The target is a phosphotyrosine protein phosphatase I domain-containing protein.

Target sequence: MGSNEKISVLMVCLGNICRSPMAEAVFRHVAQEHNLLDKFDVIDSAGTGAYHVGSPPDSRSVSECKKNGVAVSHRARQVRKEDFERFDYILAMDEENLENLERKRGRKEGRAKVMMFGDFADEGSGVVVEDPYYGGQRGFEVNFGQCRGFSENFMRRVLGVDI

Starting minibinder sequence: RFLEGLSAERLEAFLRELAELAEEMEANEDLDEDEEDAIERVITAYARARFRRLFGDDDEFAAAFLHGFYHFRRGRMSPEEVHERMEALFA

Here is the predicted structure of the unmutated complex.
């Protein structure tokens, strides 16, 4: 018999203004669309770096989400050691994010499963959500599509639902 | 305009200044992850305040600069490249 405990998920990128706030918002939106929000306790995002702490999401990320009917509301924060005990899943956008997360965790085995968000790709694993910061609008469009697909597959595979 | 007033020479000098400061603050080899994060926050706050005085009060430009600084410190971008990427971003 599976647990009835709600799941907490943390999305992580470098700055917590482009990719991970988008991933957080899209993930929450997909859960809402499928009436699965009650399966989740905390859905949040954070950054491995301090460079943007306190900032709202990048306007390009917000704009892309808005075009697709997804609201974004967040203030950038940095990953803390406590996150590894509080969250069930910590999902990195790229390999560097993952490396930084593992280094921050250290040898201490926490509750959280630290892995790539792109492990939930349709095909393959470890698919990178590329940093769109210095690129054009296309990067944000690609990120959005990835976030939606990975979120749907997370829910299919982790919750065992048919969506 | 911000980009029209931004000298590559001034930006490059500031990147090198910040890198030297970061190296000095990180010279203590016994730092744990929380202490490293605290140092990064101090460097970030200093950089934002100094950027404002040197190049003007624009949060988007400061954010792009700090994003470039991160990559400069990791050997992924030269100072000239940071300037070029910022120009392209705000062109």
């Amino acid at each position: 018999m599976g647990s009835n405990e709600k799941i907490s998920v943390l999305m992580v990128c470098l700055g917590n203004i482009c990719r991970s706030p988008m991933a957080e918002a899209v993930f929450r939106h997909v859960a809402q669309e499928h009436n699965l929000l009650d399966k989740f306790d905390v859905i949040d995002s954070a950054g491995t770096g301090a460079y943007h702490v306190g900032s709202p999401p990048d306007s390009r990320s917000v704009s892309e989400c808005k075009k697709n009917g997804v609201a974004v509301s967040h203030r950038a924060r940095q990953v803390r050691k406590e996150d590894f005990e509080r969250f069930d899943y910590i999902l990195a956008m790229d390999e560097e994010n993952l490396e930084n997360l593992e280094r921050k965790r250290g040898r201490k085995e926490g509750r959280a499963k630290v892995m790539m968000f792109g492990d939930f790709a349709d095909e393959g694993s470890g698919v990178v959500v590329e940093d769109p910061y210095y690129g054009g609008q296309r990067g944000f469009e690609v990120n959005f599509g990835q976030c939606r697909g990975f979120s749907e597959n997370f829910m299919r595979r982790v919750l065992g639902v048919d969506i | 305009r911000f980009l029209e007033g931004l000298s590559a020479e001034r930006l490059e000098a500031f990147l090198r200044e910040l890198a030297e400061l970061a190296e000095e603050m990180e010279a203590n080899e016994d730092l744990d992850e929380d202490e490293e994060d605290a140092i990064e926050r101090v460097i970030t706050a200093y950089a934002r305040a100094r950027f404002r005085r040197l190049f003007g009060d624009d949060d988007e430009f400061a954010a792009a600069f700090l994003h470039g600084f991160y990559h400069f410190r990791r050997g992924r971008m030269s100072p000239e490249e940071v300037h070029e990427r910022m120009e392209a971003l705000f062109a």

All structures, and all effects of mutations on binding, are computed rather than measured.

The first variant combines R41Q and T44V in binder helix 2 with R85K in helix 4. In the starting design, Arg41 lies against target Ala50 and hydrogen-bonds to target Gln78, Thr44 contacts target Tyr51, and Arg85 rests on target Tyr134. Within the binder, these changes increase the predicted affinity for the target, and all three are carried forward. Gln41 keeps the bond to Gln78, Lys85 stays on Tyr134, and Val44 reaches both Ala50 and Tyr51, although binder Glu40 loses its hydrogen bond to Tyr51. Replacing a hydroxyl with a methyl at position 44 may suit this largely nonpolar patch, but the individual effects are not separated.

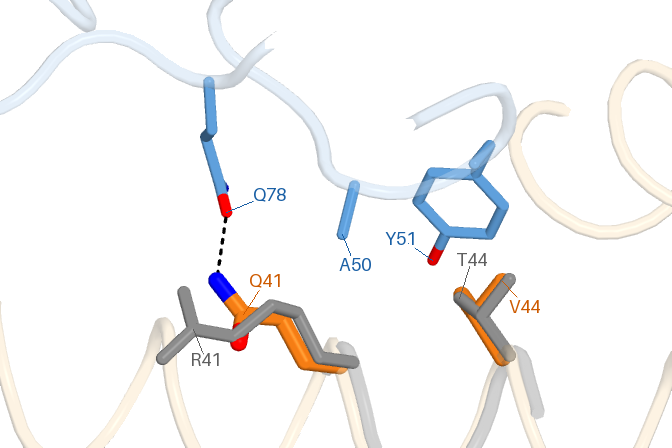
R41Q and T44V are shown near target Ala50, Tyr51 and Gln78, with old side chains in gray, new ones in orange and target residues in blue. Dashes in these pictures mark polar contacts in a single prediction; some don't hold up in repeat predictions, and the text doesn't count them.

The next variant carries Q41T in helix 2 with A64Y and H71N in helix 3. Gln41 hydrogen-bonds to target Gln78, Ala64 sits against target Tyr133 and bonds through its backbone to Tyr133 and Tyr134, and His71 grazes target Asp131 and Tyr134. For this set, the model expects binding to fall sharply, and it is dropped. Thr41 no longer bonds to Gln78, Tyr64 loses the backbone bond to Tyr133, and Asn71 only brushes Tyr134. Threonine may be too short at position 41, and a bulky ring at 64 may disturb the close approach of helix 3.

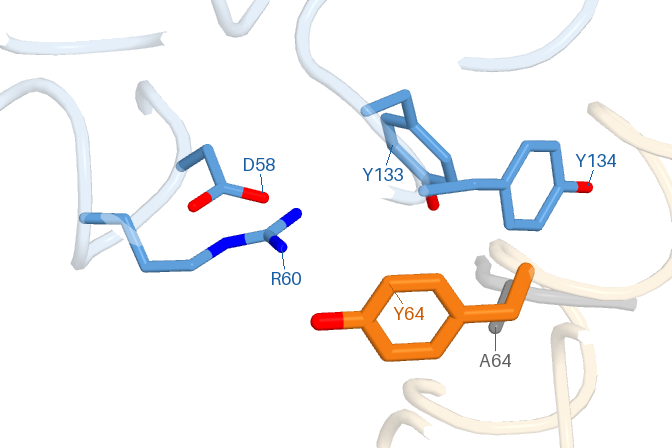
A64Y is shown with target Asp58, Arg60, Tyr133 and Tyr134.

D37N, H67L and K85L alter helices 2, 3 and 4, respectively. Asp37 contacts target Gln78 and forms a salt bridge with target Lys104. His67 hydrogen-bonds to target His52 and Asp131 and lies against target Tyr133 and Tyr134, the latter also touched by Lys85. The predicted effect on binding is strongly detrimental, and the variant is discarded. Both leucines retain tyrosine contacts, but Leu67 cannot make the histidine's hydrogen bonds, and Asn37 trades the salt bridge for neutral hydrogen bonds. Either polar loss could account for the decline.

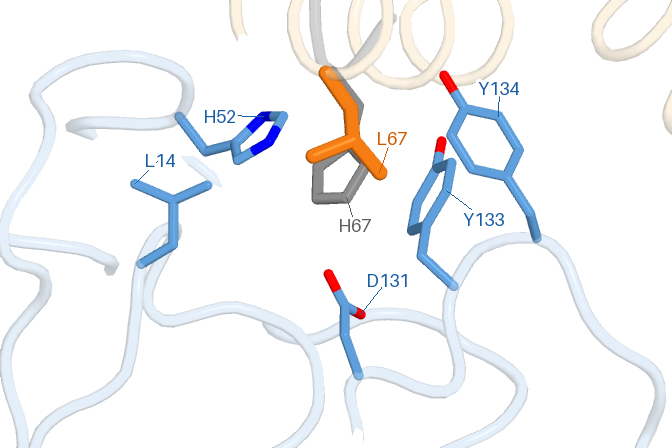
H67L is shown with target Leu14, His52, Asp131, Tyr133 and Tyr134.

A63Q lengthens a helix 3 residue that makes only glancing contact with target His52 and Tyr133. Taken on its own, it appears binding-neutral in the prediction and is not adopted here. Gln63 settles against target Ile17 and His52, but the added contact may only offset the cost of confining a flexible polar side chain.

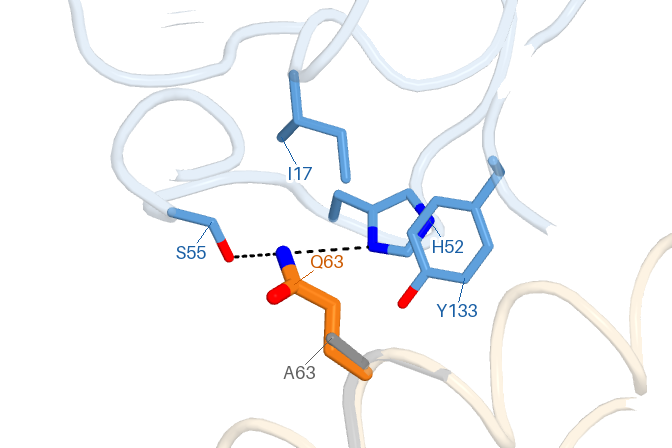
A63Q is shown with target Ile17, His52, Ser55 and Tyr133.

D34W replaces a helix 2 aspartate that forms salt bridges with target Lys81 and Lys104. Carrying D34W, the modelled complex appears more stable than the best design so far, and the mutation is kept. Trp34 spreads across target Val79, Arg80, Lys81, Phe84 and Lys104, and binder Glu40 regains its bond to target Tyr51. Although this patch is positively charged, its valine, phenylalanine and long basic side chains offer considerable nonpolar surface. Covering that surface with an indole is probably worth more than the salt bridges.

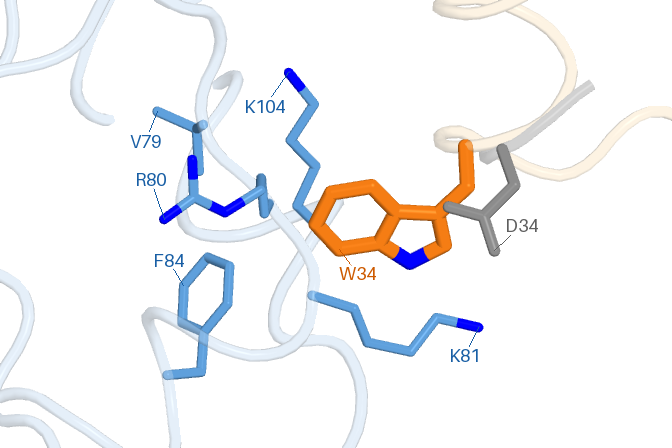
D34W is shown with target Val79, Arg80, Lys81, Phe84 and Lys104.

D30G removes a side chain from a binder loop position that has no persistent target contact. The change does not appreciably alter predicted affinity and is left out. Gly30 also stays clear of the target, which likely explains the tolerance.

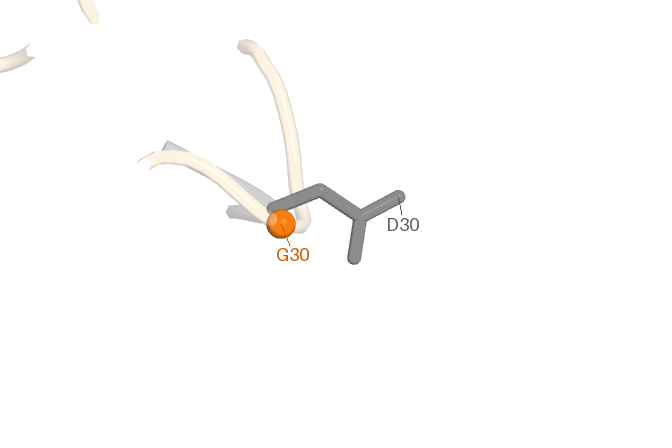
D30G is shown with no target residue close enough to draw.

D37Q in helix 2 is combined with K85P and L89E in helix 4. Asp37 touches target Gln78 and pairs with target Lys104, while Lys85 and Leu89 rest on target Tyr134 and Tyr133, respectively. For these mutations, the model expects binding to fall, and none is retained. Gln37 hydrogen-bonds to Lys104 and the backbone of target Val79 but has no charge to pair. Pro85 still touches Tyr134, whereas Glu89 and binder Ala64 both lose hold of Tyr133. The missing salt bridge, a proline within a helix and a charge in place of leucine are all plausible costs.

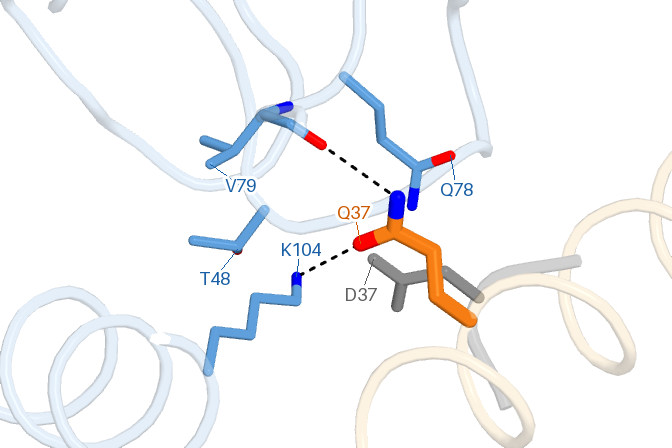
D37Q is shown with target Thr48, Gln78, Val79 and Lys104.

Another variant introduces L66Y and H71T in helix 3 and M77R in the following loop. Leu66 contacts target Tyr51, His71 skims target Asp131 and Tyr134, and Met77 lies against Tyr134. The computed effect on binding is highly detrimental, so the best design so far stands. Tyr66 reaches target Leu14, Tyr51 and Tyr134, but Thr71 and Arg77 make no lasting contact, and binder Glu40 loses its bonds to target Tyr51 and Gln78. The larger ring may disrupt the fit around Tyr51, while Tyr134 loses the methionine's nonpolar cover.

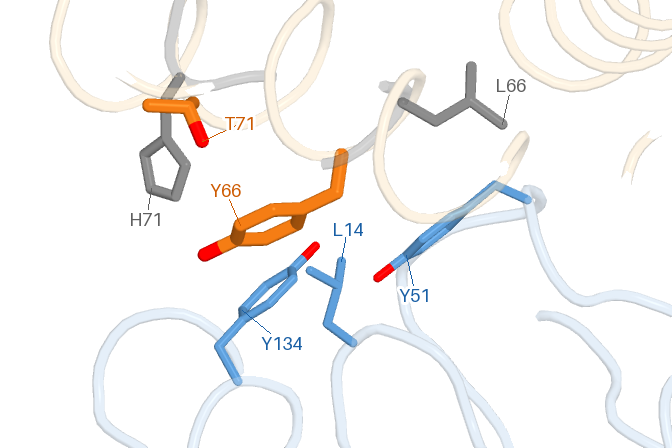
L66Y and H71T are shown with target Leu14, Tyr51 and Tyr134, with the old binder laid onto the new pose.

A63Q is now tested with Trp34 present, and Ala63 again lies at the fringe of target His52 and Tyr133. Taken on its own, the mutation appears neutral for predicted binding and is not taken up. Gln63 contacts target Ile17, His52 and Tyr133, so a wider footprint need not bring a gain.

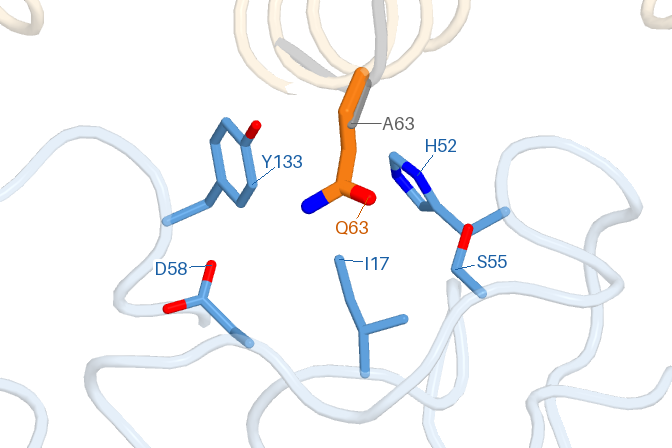
A63Q is shown with target Ile17, His52, Ser55, Asp58 and Tyr133.

E80R reverses the charge of a helix 4 residue that does not engage the target. Carrying E80R, the modelled complex appears about as stable as the best design so far, which is unchanged. The new arginine finds no partner on the target either, suggesting that charge here matters little.

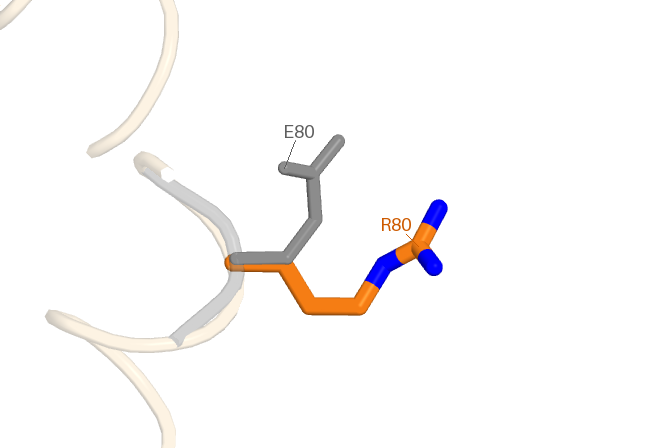
E80R is shown with no target residue close enough to draw.

E36K in helix 2 comes together with A63Q and H71F in helix 3. Glu36 has no consistent target contact at this stage, Ala63 grazes target His52 and Tyr133, and His71 grazes target Asp131 and Tyr134. Within the binder, these changes increase predicted affinity, and all three are carried forward. Phe71 lies against Asp131 and Tyr134, Gln63 contacts target Ile17 and His52, and Lys36 remains free. Hydrogen bonds from binder Glu40 to target Gln78 and from the binder Gly68 backbone to Tyr134 are lost. Since A63Q alone is neutral, closer aromatic packing by Phe71 is a reasonable explanation, but no variant isolates it.

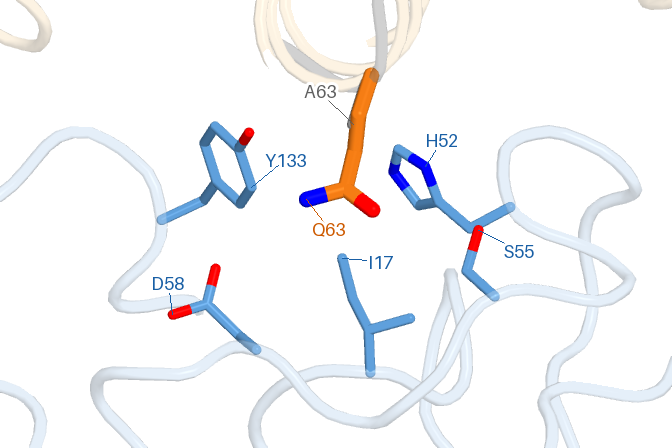
A63Q is shown with target Ile17, His52, Ser55, Asp58 and Tyr133.

The next variant contains R10A, W34D and R76Q. Arg10 in helix 1 makes no regular target contact, Trp34 covers the target patch from Val79 to Lys81 along with Phe84 and Lys104, and loop residue Arg76 lightly touches target Glu96. The model expects binding to fall, and the variant is set aside. Asp34 restores the salt bridges to Lys81 and Lys104 but gives up the rest of the patch. Contacts at positions 10 and 76 are unchanged, making the missing indole the likeliest cause.

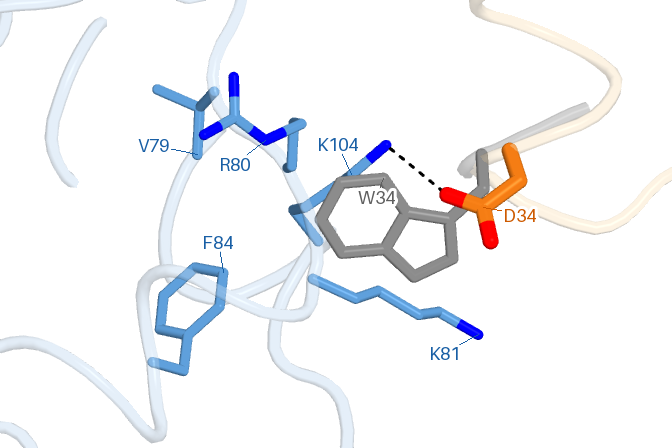
W34D is shown with target Val79, Arg80, Lys81, Phe84 and Lys104.

W34D is then paired with A47G in helix 2 and F69L in helix 3. Trp34 occupies the same patch, Ala47 has no stable target contact, and Phe69 rests on target Tyr51. The predicted effect on binding is detrimental, and the mutations are dropped. Leu69 retains the Tyr51 contact, while Asp34 again exchanges broad packing for salt bridges. That exchange probably contributes, although glycine could also weaken helix 2.

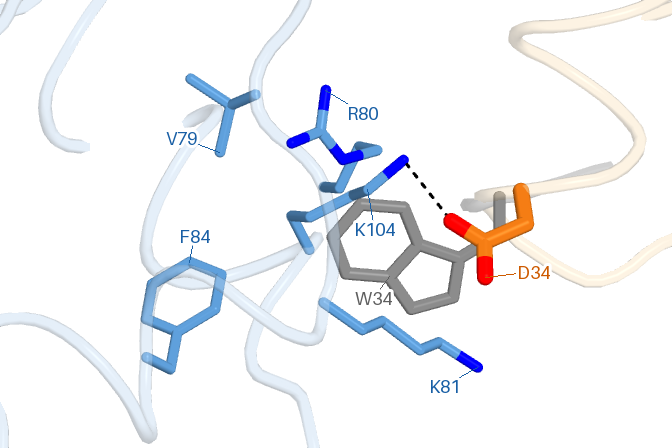
W34D is shown beside target Val79, Arg80, Lys81, Phe84 and Lys104.

As a single mutation, W34D removes the indole from target Val79, Arg80, Lys81, Phe84 and Lys104. Taken on its own, it appears to disfavor binding in the model, so Trp34 stays. Asp34 merely touches Lys81 and pairs with Lys104. This isolated reversal supports the inference that the site rewards surface coverage over charge pairing.

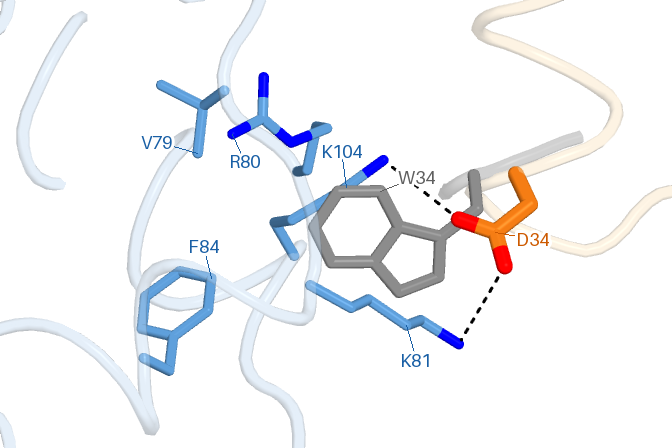
The single mutation W34D is shown with target Val79, Arg80, Lys81, Phe84 and Lys104.

M86D changes a helix 4 methionine that lies against target Tyr134. Carrying M86D, the modelled complex appears less stable than the best design so far, and methionine is retained. Asp86 hardly reaches Tyr134, and the binder's backbone bond to that tyrosine shifts from Ala64 to Gly68. A short, charged side chain is probably a poor substitute for methionine beside an aromatic ring.

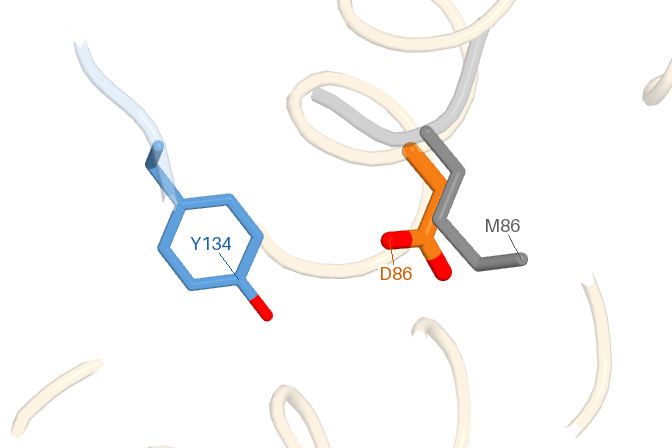
M86D is shown with target Tyr134.

D59E extends an acidic helix 3 residue that has no sustained target contact. The change leaves predicted affinity essentially unaltered and is not kept. Glu59 preserves the charge and remains unengaged, consistent with the outcome, although binder Leu89 loses contact with target Tyr133.

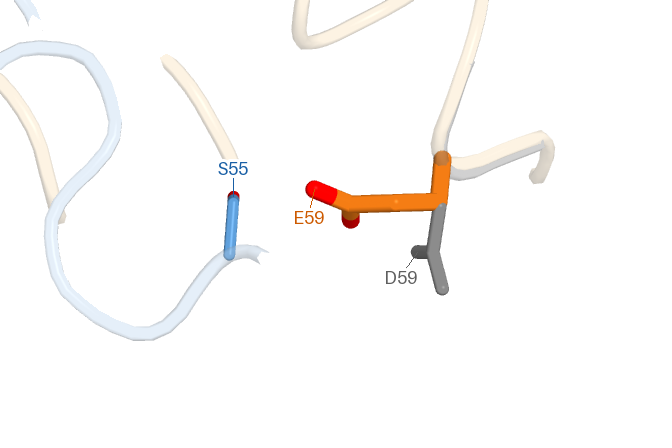
D59E is shown with target Ser55.

A64Y, H67A and Y70L all lie in helix 3. Ala64 bonds through its backbone to target Tyr133 and Tyr134, and His67 contacts those rings while bonding to target His52 and Asp131. Tyr70 touches target Leu14 and Tyr51 and hydrogen-bonds to target Glu96. For this combination, the model expects binding to fall steeply, and it is rejected. Tyr64 has no lasting contact, Ala67 only skims Tyr134, and Leu70 keeps the nonpolar contacts without the bond to Glu96. The helix appears to lose much of its polar anchoring, though the cost cannot be assigned to one mutation.

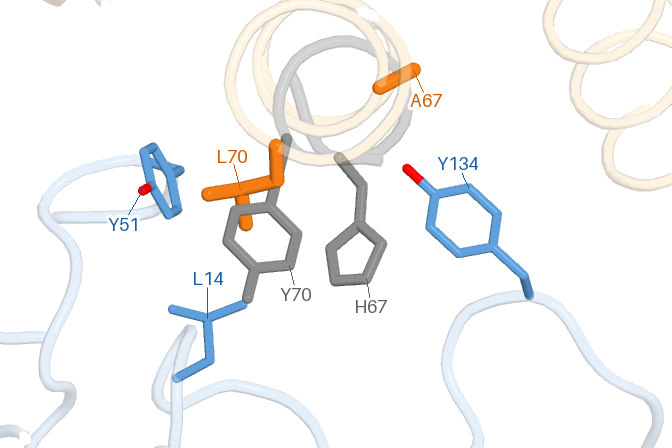
H67A and Y70L are shown with target Leu14, Tyr51 and Tyr134, with the old binder laid onto the new pose.

A8L, F69L and F90A fall in helices 1, 3 and 4. Of the original residues, only Phe69 consistently meets the target, at Tyr51. The computed effect on binding is detrimental, and the variant is not adopted. Leu69 still touches Tyr51, Leu8 and Ala90 remain unengaged, and binder Leu89 loses target Tyr133. That loss also accompanies the neutral D59E, so the contacts do not explain the result. Removing the phenylalanines may loosen the binder's own packing.

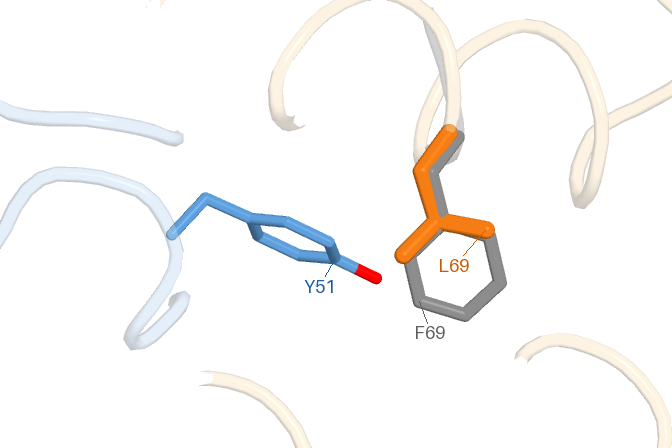
F69L is shown with target Tyr51.

The best design overall carries D34W, E36K, R41Q, T44V, A63Q, H71F and R85K. It is predicted to bind far better than the starting design, and its interface is modelled with confidence.

Final sequence: RFLEGLSAERLEAFLRELAELAEEMEANEDLDEWEKDAIEQVIVAYARARFRRLFGDDDEFAQAFLHGFYFFRRGRMSPEEVHEKMEALFA

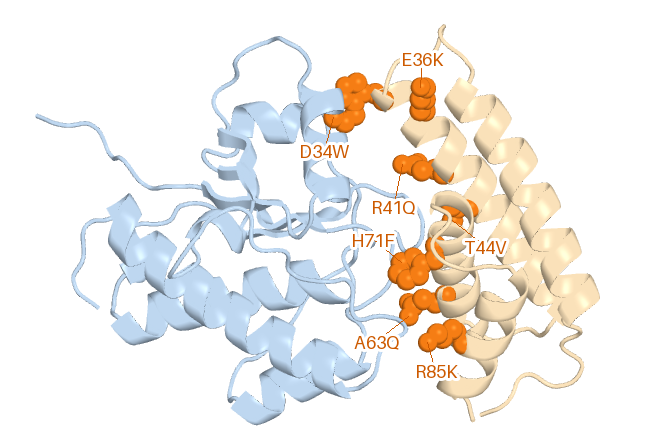
The final complex is shown with the target in pale blue, the binder in pale orange and side chains that differ from the start as orange spheres.

The predictions favor a binder that engages this target mainly through helices 2 and 3. The clearest preference is at binder position 34, where tryptophan outperforms aspartate over the target patch around Lys81, Phe84 and Lys104. Nearby, the favored design keeps acidic Glu33 and Asp37 opposite target Arg103 and Lys104, and polar Gln41 opposite target Gln78. It surrounds target Tyr51 with nonpolar or aromatic Val44, Leu66, Phe69 and Tyr70, supported by hydrogen bonds from binder Glu40, Arg48 and Arg73.

Around target Tyr133 and Tyr134, the favored binder has a small Ala64, a hydrogen-bonding His67 and an aromatic Phe71, with nonpolar cover from Met77, Met86 and Leu89. Its Tyr70 and Arg74 provide polar partners for target Glu96. Apart from positions 34 and 86, these preferences rest on grouped mutations or modelled contacts alone. The predictions argue against aspartate at 34 or 86 and, less directly, against bulk at 64, loss of the charge at 37, loss of hydrogen bonding at 67 or 70, and charged residues at 77 or 89. Single changes at the noncontacting positions 30, 59 and 80 bring no predicted benefit.